# Varying a minibinder against a DUF3108 domain-containing protein

The target is a DUF3108 domain-containing protein from Halomonadaceae.

Target sequence: MSSLRVLHVVLITSLLAGASASASAAQGLPEPTPFTAHYQLQISGWPNARVEHRLSQHGEQWQSDMRAAIAVARGNERSRFRVNADGVRPSAYSSGYSLLGIGGDYRLGSSELSSLPDRQAALFDLSRRSAVPGNCEGQEATPCELRFVDHKGERETLRYRVLERGQVESPAGTFDAVSVETWDPETPERLLVFDFHPDLPGLLLGVDYHRDGERRSRLTLNALETATP

Starting binder: MTLEEKIKKALETGSKEDMIEVLISFFKEFPDFLEAWEFDGDEDELEKFLKLLKEDGEEFVEENLDDVLKFFKELLQ

Predicted structure:
């Protein structure tokens, strides 16, 4: 039985919880900066997909747009949220997908997002929180929980740990990175490892998806465009 | 017939029926994409999608013919 996919940035169905954030009050979370990132997504057996992720500011709100495409399939997600010193305040979410013209559209408003963020806002929040050392670091740490609503508004809970802080190389350059593994305890054979930029909230430097210990998909950063400060 | 042989046949004949056979065979062999594309990972959703291709696939292929042909060529690379 195929289950929900946590792998695709367009379809990250299983990321972000409210953190146990006692340490977050001691260090300021990094402030967002607009960017456009371009990726290749490799899925076993498939042609590479092109992925674009844009974070933009619209007044007091931030907007995260992701889109992916191959010749026969397209997907997109958009999230709007405000950014506070200690987290995010989601306001709207939409997603759409098409495979040979067959697909669906989903929208969540403030009522569906009143208690938990959508998965795009949740991913942004995780990247931002992970930049600051906290309780869930290291393989021996008690994992933190990641709670959000999926594209249909259904509650999801995942576990995560910050594995390491180091550097990653990509076609777009060499970057400092925070590596975060995430999983659903109900399907522990499936694992996502995110590499986040510690100074650019929301920016994925790369993502690896594993199933049964085998890497099945990889997101690779090919180009990064940042706004001039 | 192998998936590669089916692709080459579909490109040679230009037949929508042959193209649908390729798509069905491909999605059965490599279902991970459908999981990634919001099909919920439910095997029932895969079966529903494959049934739609069998029953209405000519319309879908016709509306997306250039994209389908590009996809097939990319699969041969």
């Amino acid at each position: 039985m195929s289950s929900l996919r946590v792998l695709h940035v367009v379809l990250i169905t299983s990321l972000l919880a409210g953190a146990s954030a006692s340490a977050s009050a001691a260090q300021g979370l990094p402030e967002p900066t607009p960017f456009t990132a371009h990726y290749q997504l490799q899925i076993s057996g498939w042609p590479n997909a092109r992925v674009e992720h844009r974070l933009s500011q619209h007044g007091e709100q931030w907007q995260s747009d992701m889109r992916a495409a191959i010749a026969v399939a397209r997907g997109n997600e958009r999230s709007r949220f405000r950014v506070n010193a200690d987290g995010v305040r989601p306001s709207a979410y939409s997603s759409g997908y098409s495979l040979l013209g067959i697909g669906g559209d989903y929208r969540l408003g403030s009522s569906e997002l009143s208690s938990l963020p959508d998965r795009q806002a949740a991913l942004f929040d995780l990247s931002r929180r992970s930049a600051v050392p906290g309780n869930c670091e290291g393989q021996e740490a008690t994992p933190c929980e990641l709670r959000f609503v999926d594209h249909k508004g259904e509650r999801e809970t995942l576990r995560y740990r910050v594995l390491e802080r180091g550097q990653v190389e990509s076609p777009a350059g060499t970057f400092d990175a925070v590596s975060v593994e995430t999983w659903d305890p109900e399907t522990p054979e499936r694992l996502l490892v995110f590499d986040f930029h510690p100074d650019l909230p929301g920016l994925l430097l790369g993502v690896d998806y594993h199933r049964d210990g085998e890497r099945r998909s990889r997101l690779t950063l090919n180009a990064l465009e940042t706004a001039t400060p | 017939m192998t998936l590669e042989e089916k692709i080459k046949k579909a490109l040679e004949t230009g037949s929508k029926e042959d193209m649908i056979e390729v798509l069905i065979s491909f999605f059965k062999e490599f279902p991970d994409f459908l999981e990634a594309w919001e099909f919920d990972g439910d095997e029932d959703e895969l079966e529903k999608f494959l049934k739609l291709l069998k029953e209405d696939g000519e319309e879908f292929v016709e509306e997306n013919l250039d994209d389908v042909l590009k996809f097939f060529k990319e699969l041969l690379q």

All complexes here are modeled, and all binding outcomes are predicted from them rather than measured.

## 1. K70->F and F71->D

Both changes lie in the binder's fourth helix, where K70 rests against target A71 and F71 against target W46, P47 and V72. The mutant scores below the starting design, which remains the running best. The model cannot place it reliably. Trading an aromatic ring for a charge on a nonpolar patch is a likely cost, though neither change is tested alone.

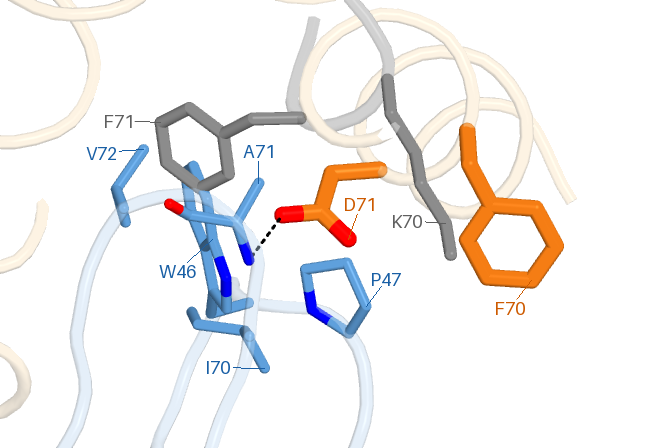
F71->D and K70->F near target W46, P47, A71 and V72, with old side chains gray, new ones orange and target residues blue. These views use one predicted model apiece and draw its polar contacts as dashes; the text follows the consensus of the predictions, so the two can differ.

## 2. L52->I

Binder L52, also in helix 4, touches target I102. Computed binding goes down, and the change is dropped. No dependable pose emerges. Isoleucine branches closer to the backbone than leucine, which may suit this helix or its packing less well.

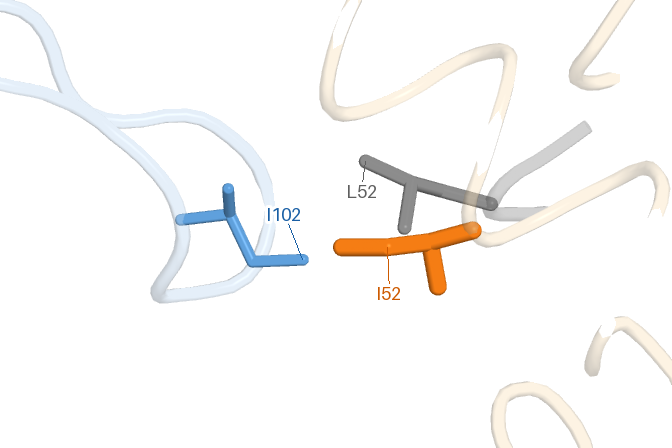
L52->I beside target I102.

## 3. P31->T and W37->F

Binder P31, in helix 3, has no lasting target contact, while loop residue W37 lies against target A73, R74 and L99. This mutant scores below the running best, and its placement is uncertain. A smaller ring may cover less surface, or losing proline may loosen the backbone.

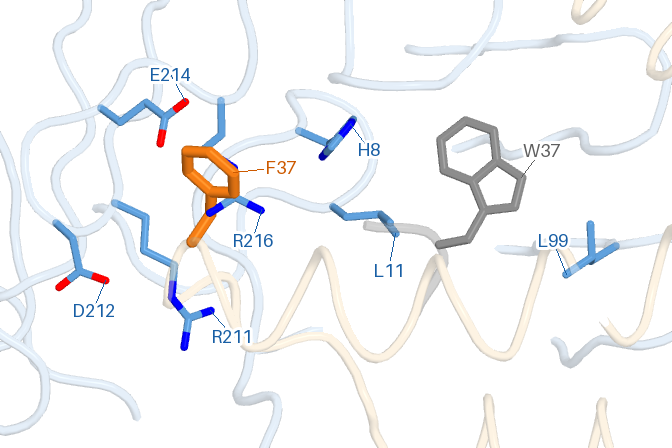
W37->F laid onto the earlier pose, with target residues including H8, L11, L99 and R216.

## 4. F26->Q

In binder helix 2, F26 sits against target G45 and W46. Computed binding goes up sharply, making this mutant the running best.

Q26 still touches target W46 and adds a hydrogen bond to the backbone of G45. An amide can satisfy a polar backbone group as a phenyl ring cannot, which probably helps. The pose also shifts, giving the binder's loop around W37 new neighbors. Binder E35 gains a hydrogen bond to target Y209, while binder D32 loses its salt bridge to target R216.

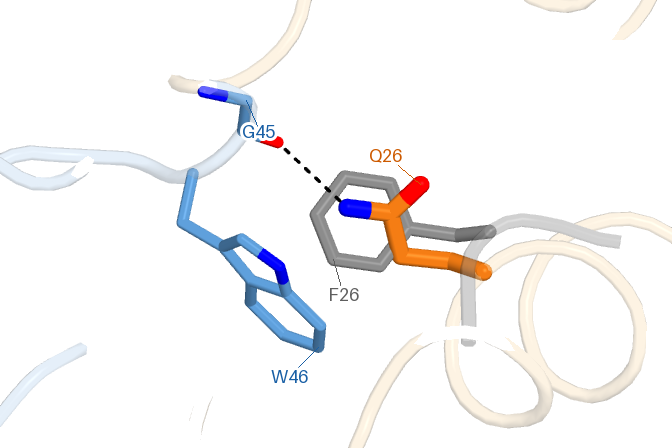
F26->Q beside target G45 and W46.

## 5. F27->R and A36->V

Binder F27, in helix 2, contacts target W46, V72 and L99, and loop residue A36 makes a backbone hydrogen bond with target S217. The mutant scores far below the running best. It has no trustworthy pose, but placing charged arginine among hydrophobic side chains is a plausible cause. Valine could also crowd the loop.

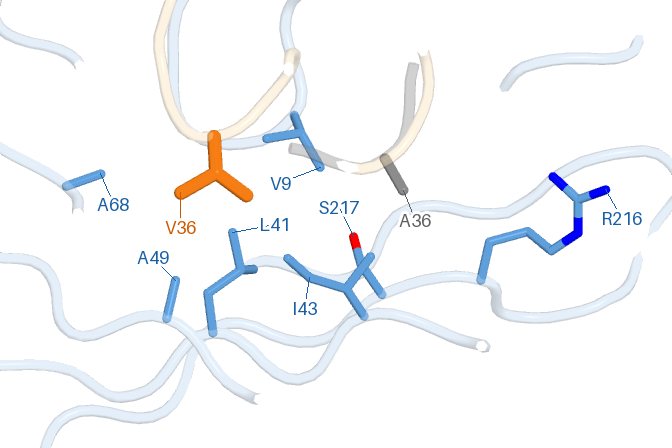
A36->V laid onto the earlier pose, with target residues including L41, I43, R216 and S217.

## 6. E38->L and V68->I

Binder loop residue E38 touches target L7 and L11, and V68 in helix 4 grazes target V72 and L100. Computed binding goes down steeply. In a shifted pose, L38 meets target A73 and I68 meets target L100, but the hydrogen bond from binder E35 to target Y209 disappears. The rearrangement seems to cost more than the added hydrophobic surface returns.

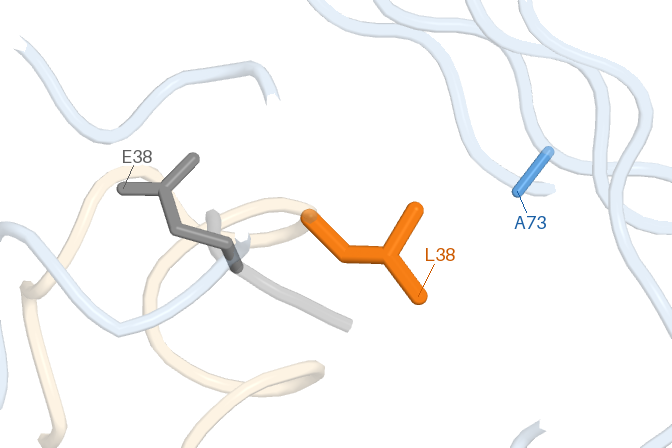
E38->L beside target A73, with the old binder laid onto the new pose.

## 7. W37->F and E38->G

Binder W37 now lies against target L41, A68, A69, A73 and R74, with E38 still on target L7 and L11. The mutant scores about level with the running best and is not kept. F37 touches target I43 and A68, while G38 has no stable partner. The pose moves, and gains such as a hydrogen bond from binder N64 to the target L100 backbone may offset the losses.

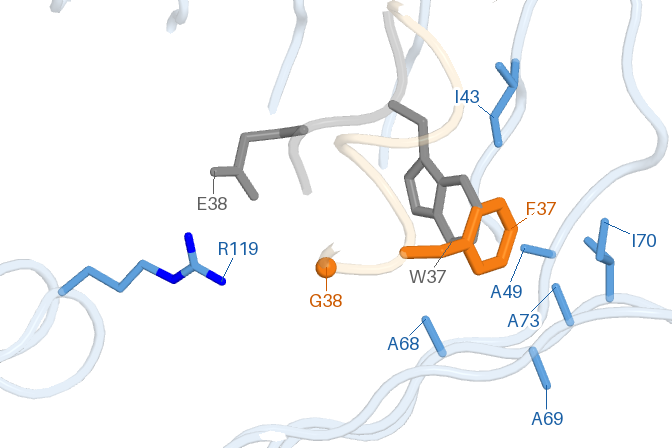
W37->F and E38->G near target I43, A68, I70 and A73, with the old binder laid onto the new pose.

## 8. F27->E and E38->L

These changes replace the binder's ring on target W46, V72 and L99 and its glutamate on target L7 and L11. The result scores far below the running best, with no reliable placement. Burying an acid at position 27 is probably costly, although E38->L also appears in mutant 6 and may share the blame.

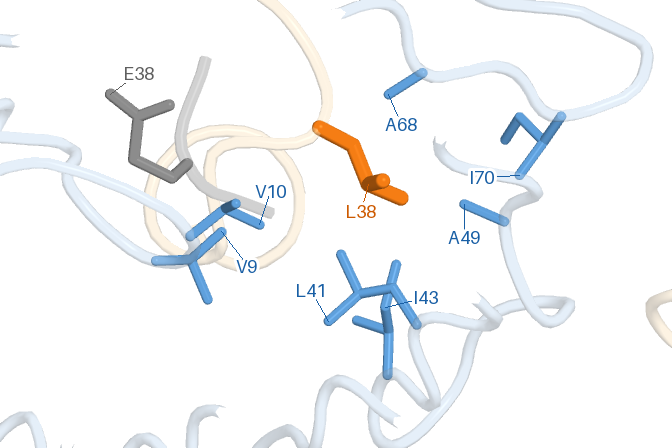
E38->L laid onto the earlier pose, with target residues including V9, L41, I43 and A68.

## 9. E38->S and F39->K

In the binder's loop, E38 contacts target L7 and L11, and F39 rests on target G75. Computed binding goes down by a wide margin. S38 only brushes target R5, and K39 forms a salt bridge with target D184. The binder moves, drawing its Q26 off target W46 and its F27 off target V72. The new charge pair apparently cannot repay the lost packing.

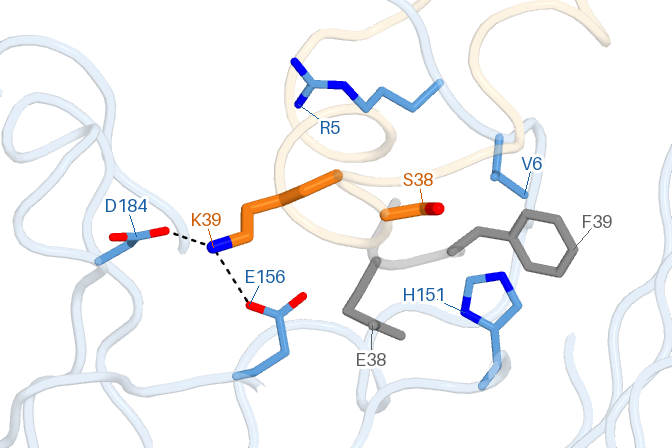
F39->K and E38->S near target R5, H151 and D184, with the old binder laid onto the new pose.

## 10. G41->V and E43->D

Binder loop residue G41 skims target Y97 and H151, and E43 in helix 4 just reaches target S2. The mutant scores above the running best, so both changes carry forward.

V41 settles against target Y97 and L99, whereas D43 holds no steady contact. As the pose adjusts, binder E45 gains a hydrogen bond to target Y97. Valine filling space that glycine leaves empty is an attractive explanation, but the pairing leaves it unproven.

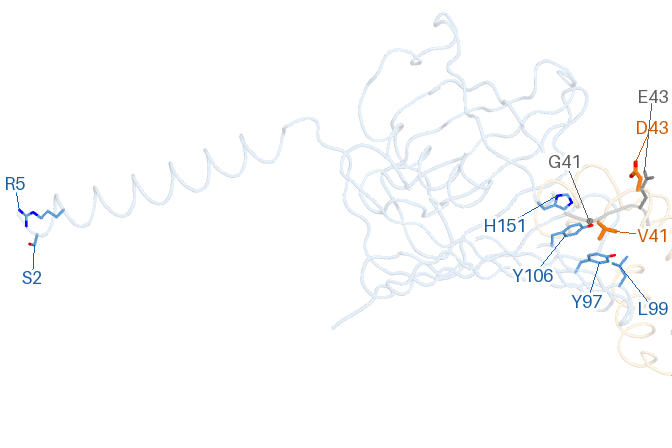
G41->V and E43->D with target residues including S2, Y97, L99 and H151.

## 11. F30->R and D40->N

Both sit in binder loops. F30 touches target W46. D40 forms a salt bridge with target R119 and a hydrogen bond with target H151, but lies near negatively charged target E77. Computed binding goes up, and this becomes the running best.

R30 lies along target G45 and W46, with a backbone hydrogen bond to the latter. N40 hydrogen-bonds to target Y93 and S95 while still touching R119. The neutral amide plausibly relieves charge repulsion, though either change could drive the gain.

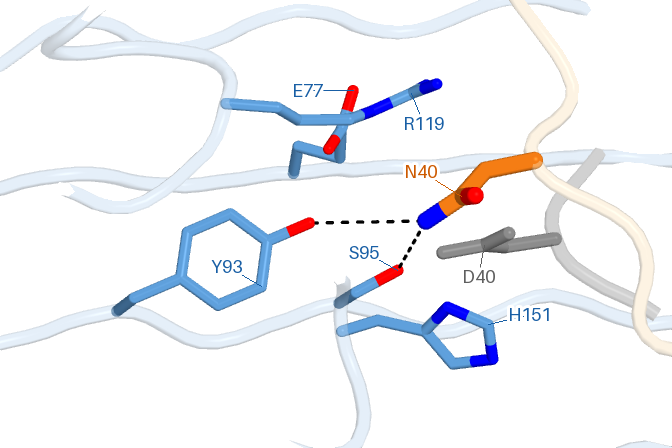
D40->N among target E77, Y93, S95, R119 and H151.

## 12. E35->N and N40->W

Binder E35, in helix 3, forms salt bridges with target R190 and R211 and a hydrogen bond with target Y209. Binder N40 bonds to target Y93 and S95. This pair scores far below the running best. N35 loses its hold on the target, and W40 instead lies against target A68, G75, N76 and E77, hydrogen-bonding to E77. The extra bulk probably cannot replace the lost polar networks.

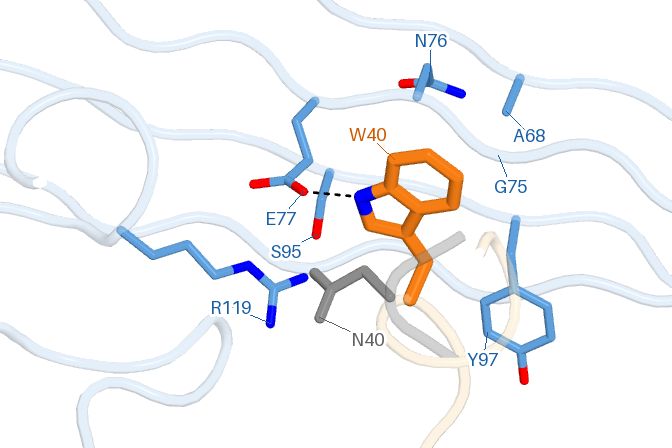
N40->W with target residues including A68, G75, N76 and E77.

## 13. F27->I and D32->R

Binder F27 touches target W46 and L99, and D32 in helix 3 again forms a salt bridge with target R216. Computed binding goes down heavily. Neither new side chain keeps a steady contact, and binder Q26 and R30 lose their hydrogen bonds to target G45 and W46. Isoleucine may lack the ring's reach, and target R216 would be expected to repel arginine.

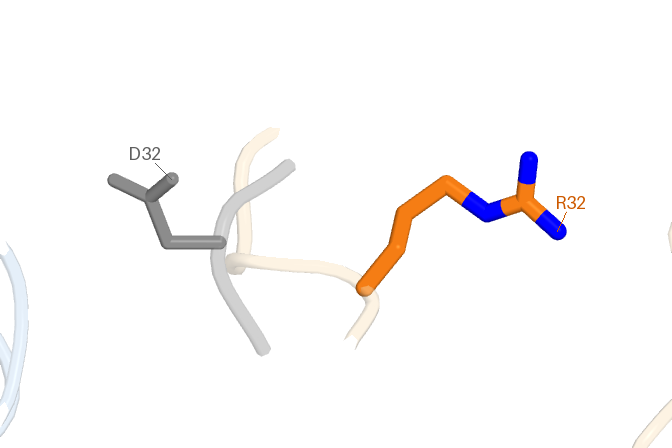
D32->R with the old binder laid onto the new pose and no target residue close enough to draw.

## 14. F27->H and R30->K

Binder F27 rests on target W46 and L99, while R30 contacts target G45 and W46. The mutant scores far below the running best and cannot be placed with confidence. Although both changes look conservative, histidine is more polar than phenylalanine and lysine lacks arginine's flat tip, so either may fit the target's tryptophan less well.

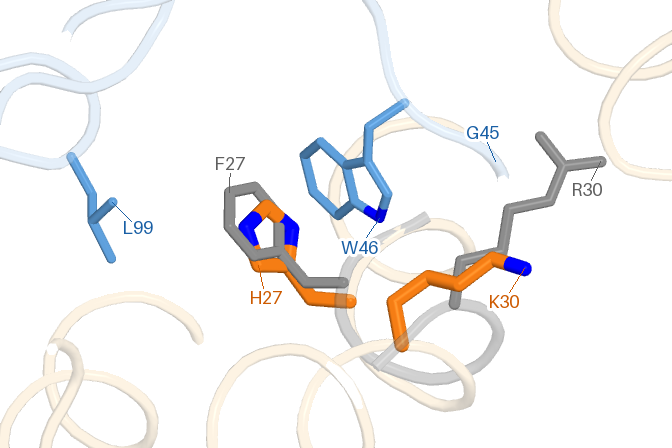
R30->K and F27->H laid onto the earlier pose, beside target G45, W46 and L99.

## 15. D43->E and F60->I

In binder helix 4, D43 has no stable target partner, and F60 touches target I102. Computed binding goes up, and both changes are kept.

E43, the starting residue restored, only grazes target M1. I60 contacts both L100 and I102 of the target, and binder L23 also reaches target L100. A branched aliphatic side chain may nest better here than a ring, although its effect is not isolated.

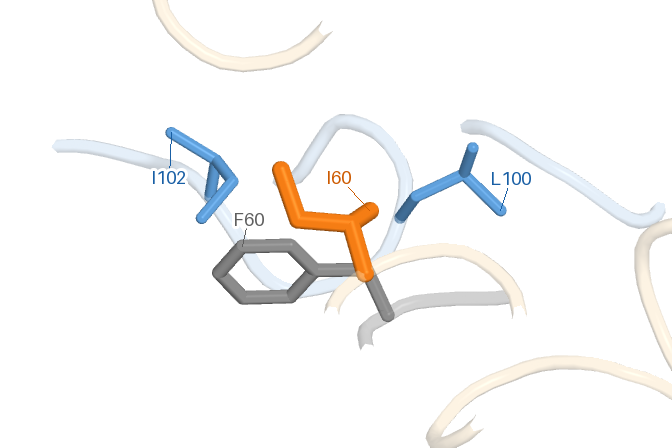
F60->I beside target L100 and I102.

## The resulting design

Mutant 15 is the best overall and scores far above the start. It carries F26->Q, F30->R, D40->N, G41->V and F60->I.

Final binder: MTLEEKIKKALETGSKEDMIEVLISQFKERPDFLEAWEFNVDEDELEKFLKLLKEDGEEIVEENLDDVLKFFKELLQ

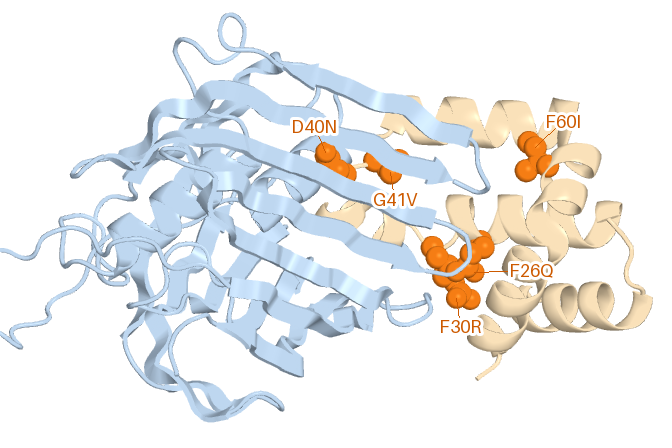
The final complex, with the target pale blue, the binder pale orange and side chains that differ from the start as orange spheres.

## What this target wants

The predictions favor aromatic binder residues F27, F33 and F71 around target W46, edged by hydrogen bonds from binder Q26 and R30. Of the retained changes, only F26->Q is tested alone. Target Y97, L99, L100 and I102 favor nonpolar partners, supplied by binder L23, V41, F49, L52 and I60. Binder W37 and F39 add packing on the target's strands.

Polar sites favor matched chemistry: acids at binder positions 32 and 35 facing target R216, R190 and R211, and a neutral amide at position 40 near target E77, Y93 and S95.

In the binder, the predictions argue against isoleucine at 52. Paired changes also suggest avoiding replacement of F27, charges at 39 or 71, removal of the acids at 32 and 35, leucine at 38 and a bulky ring at 40.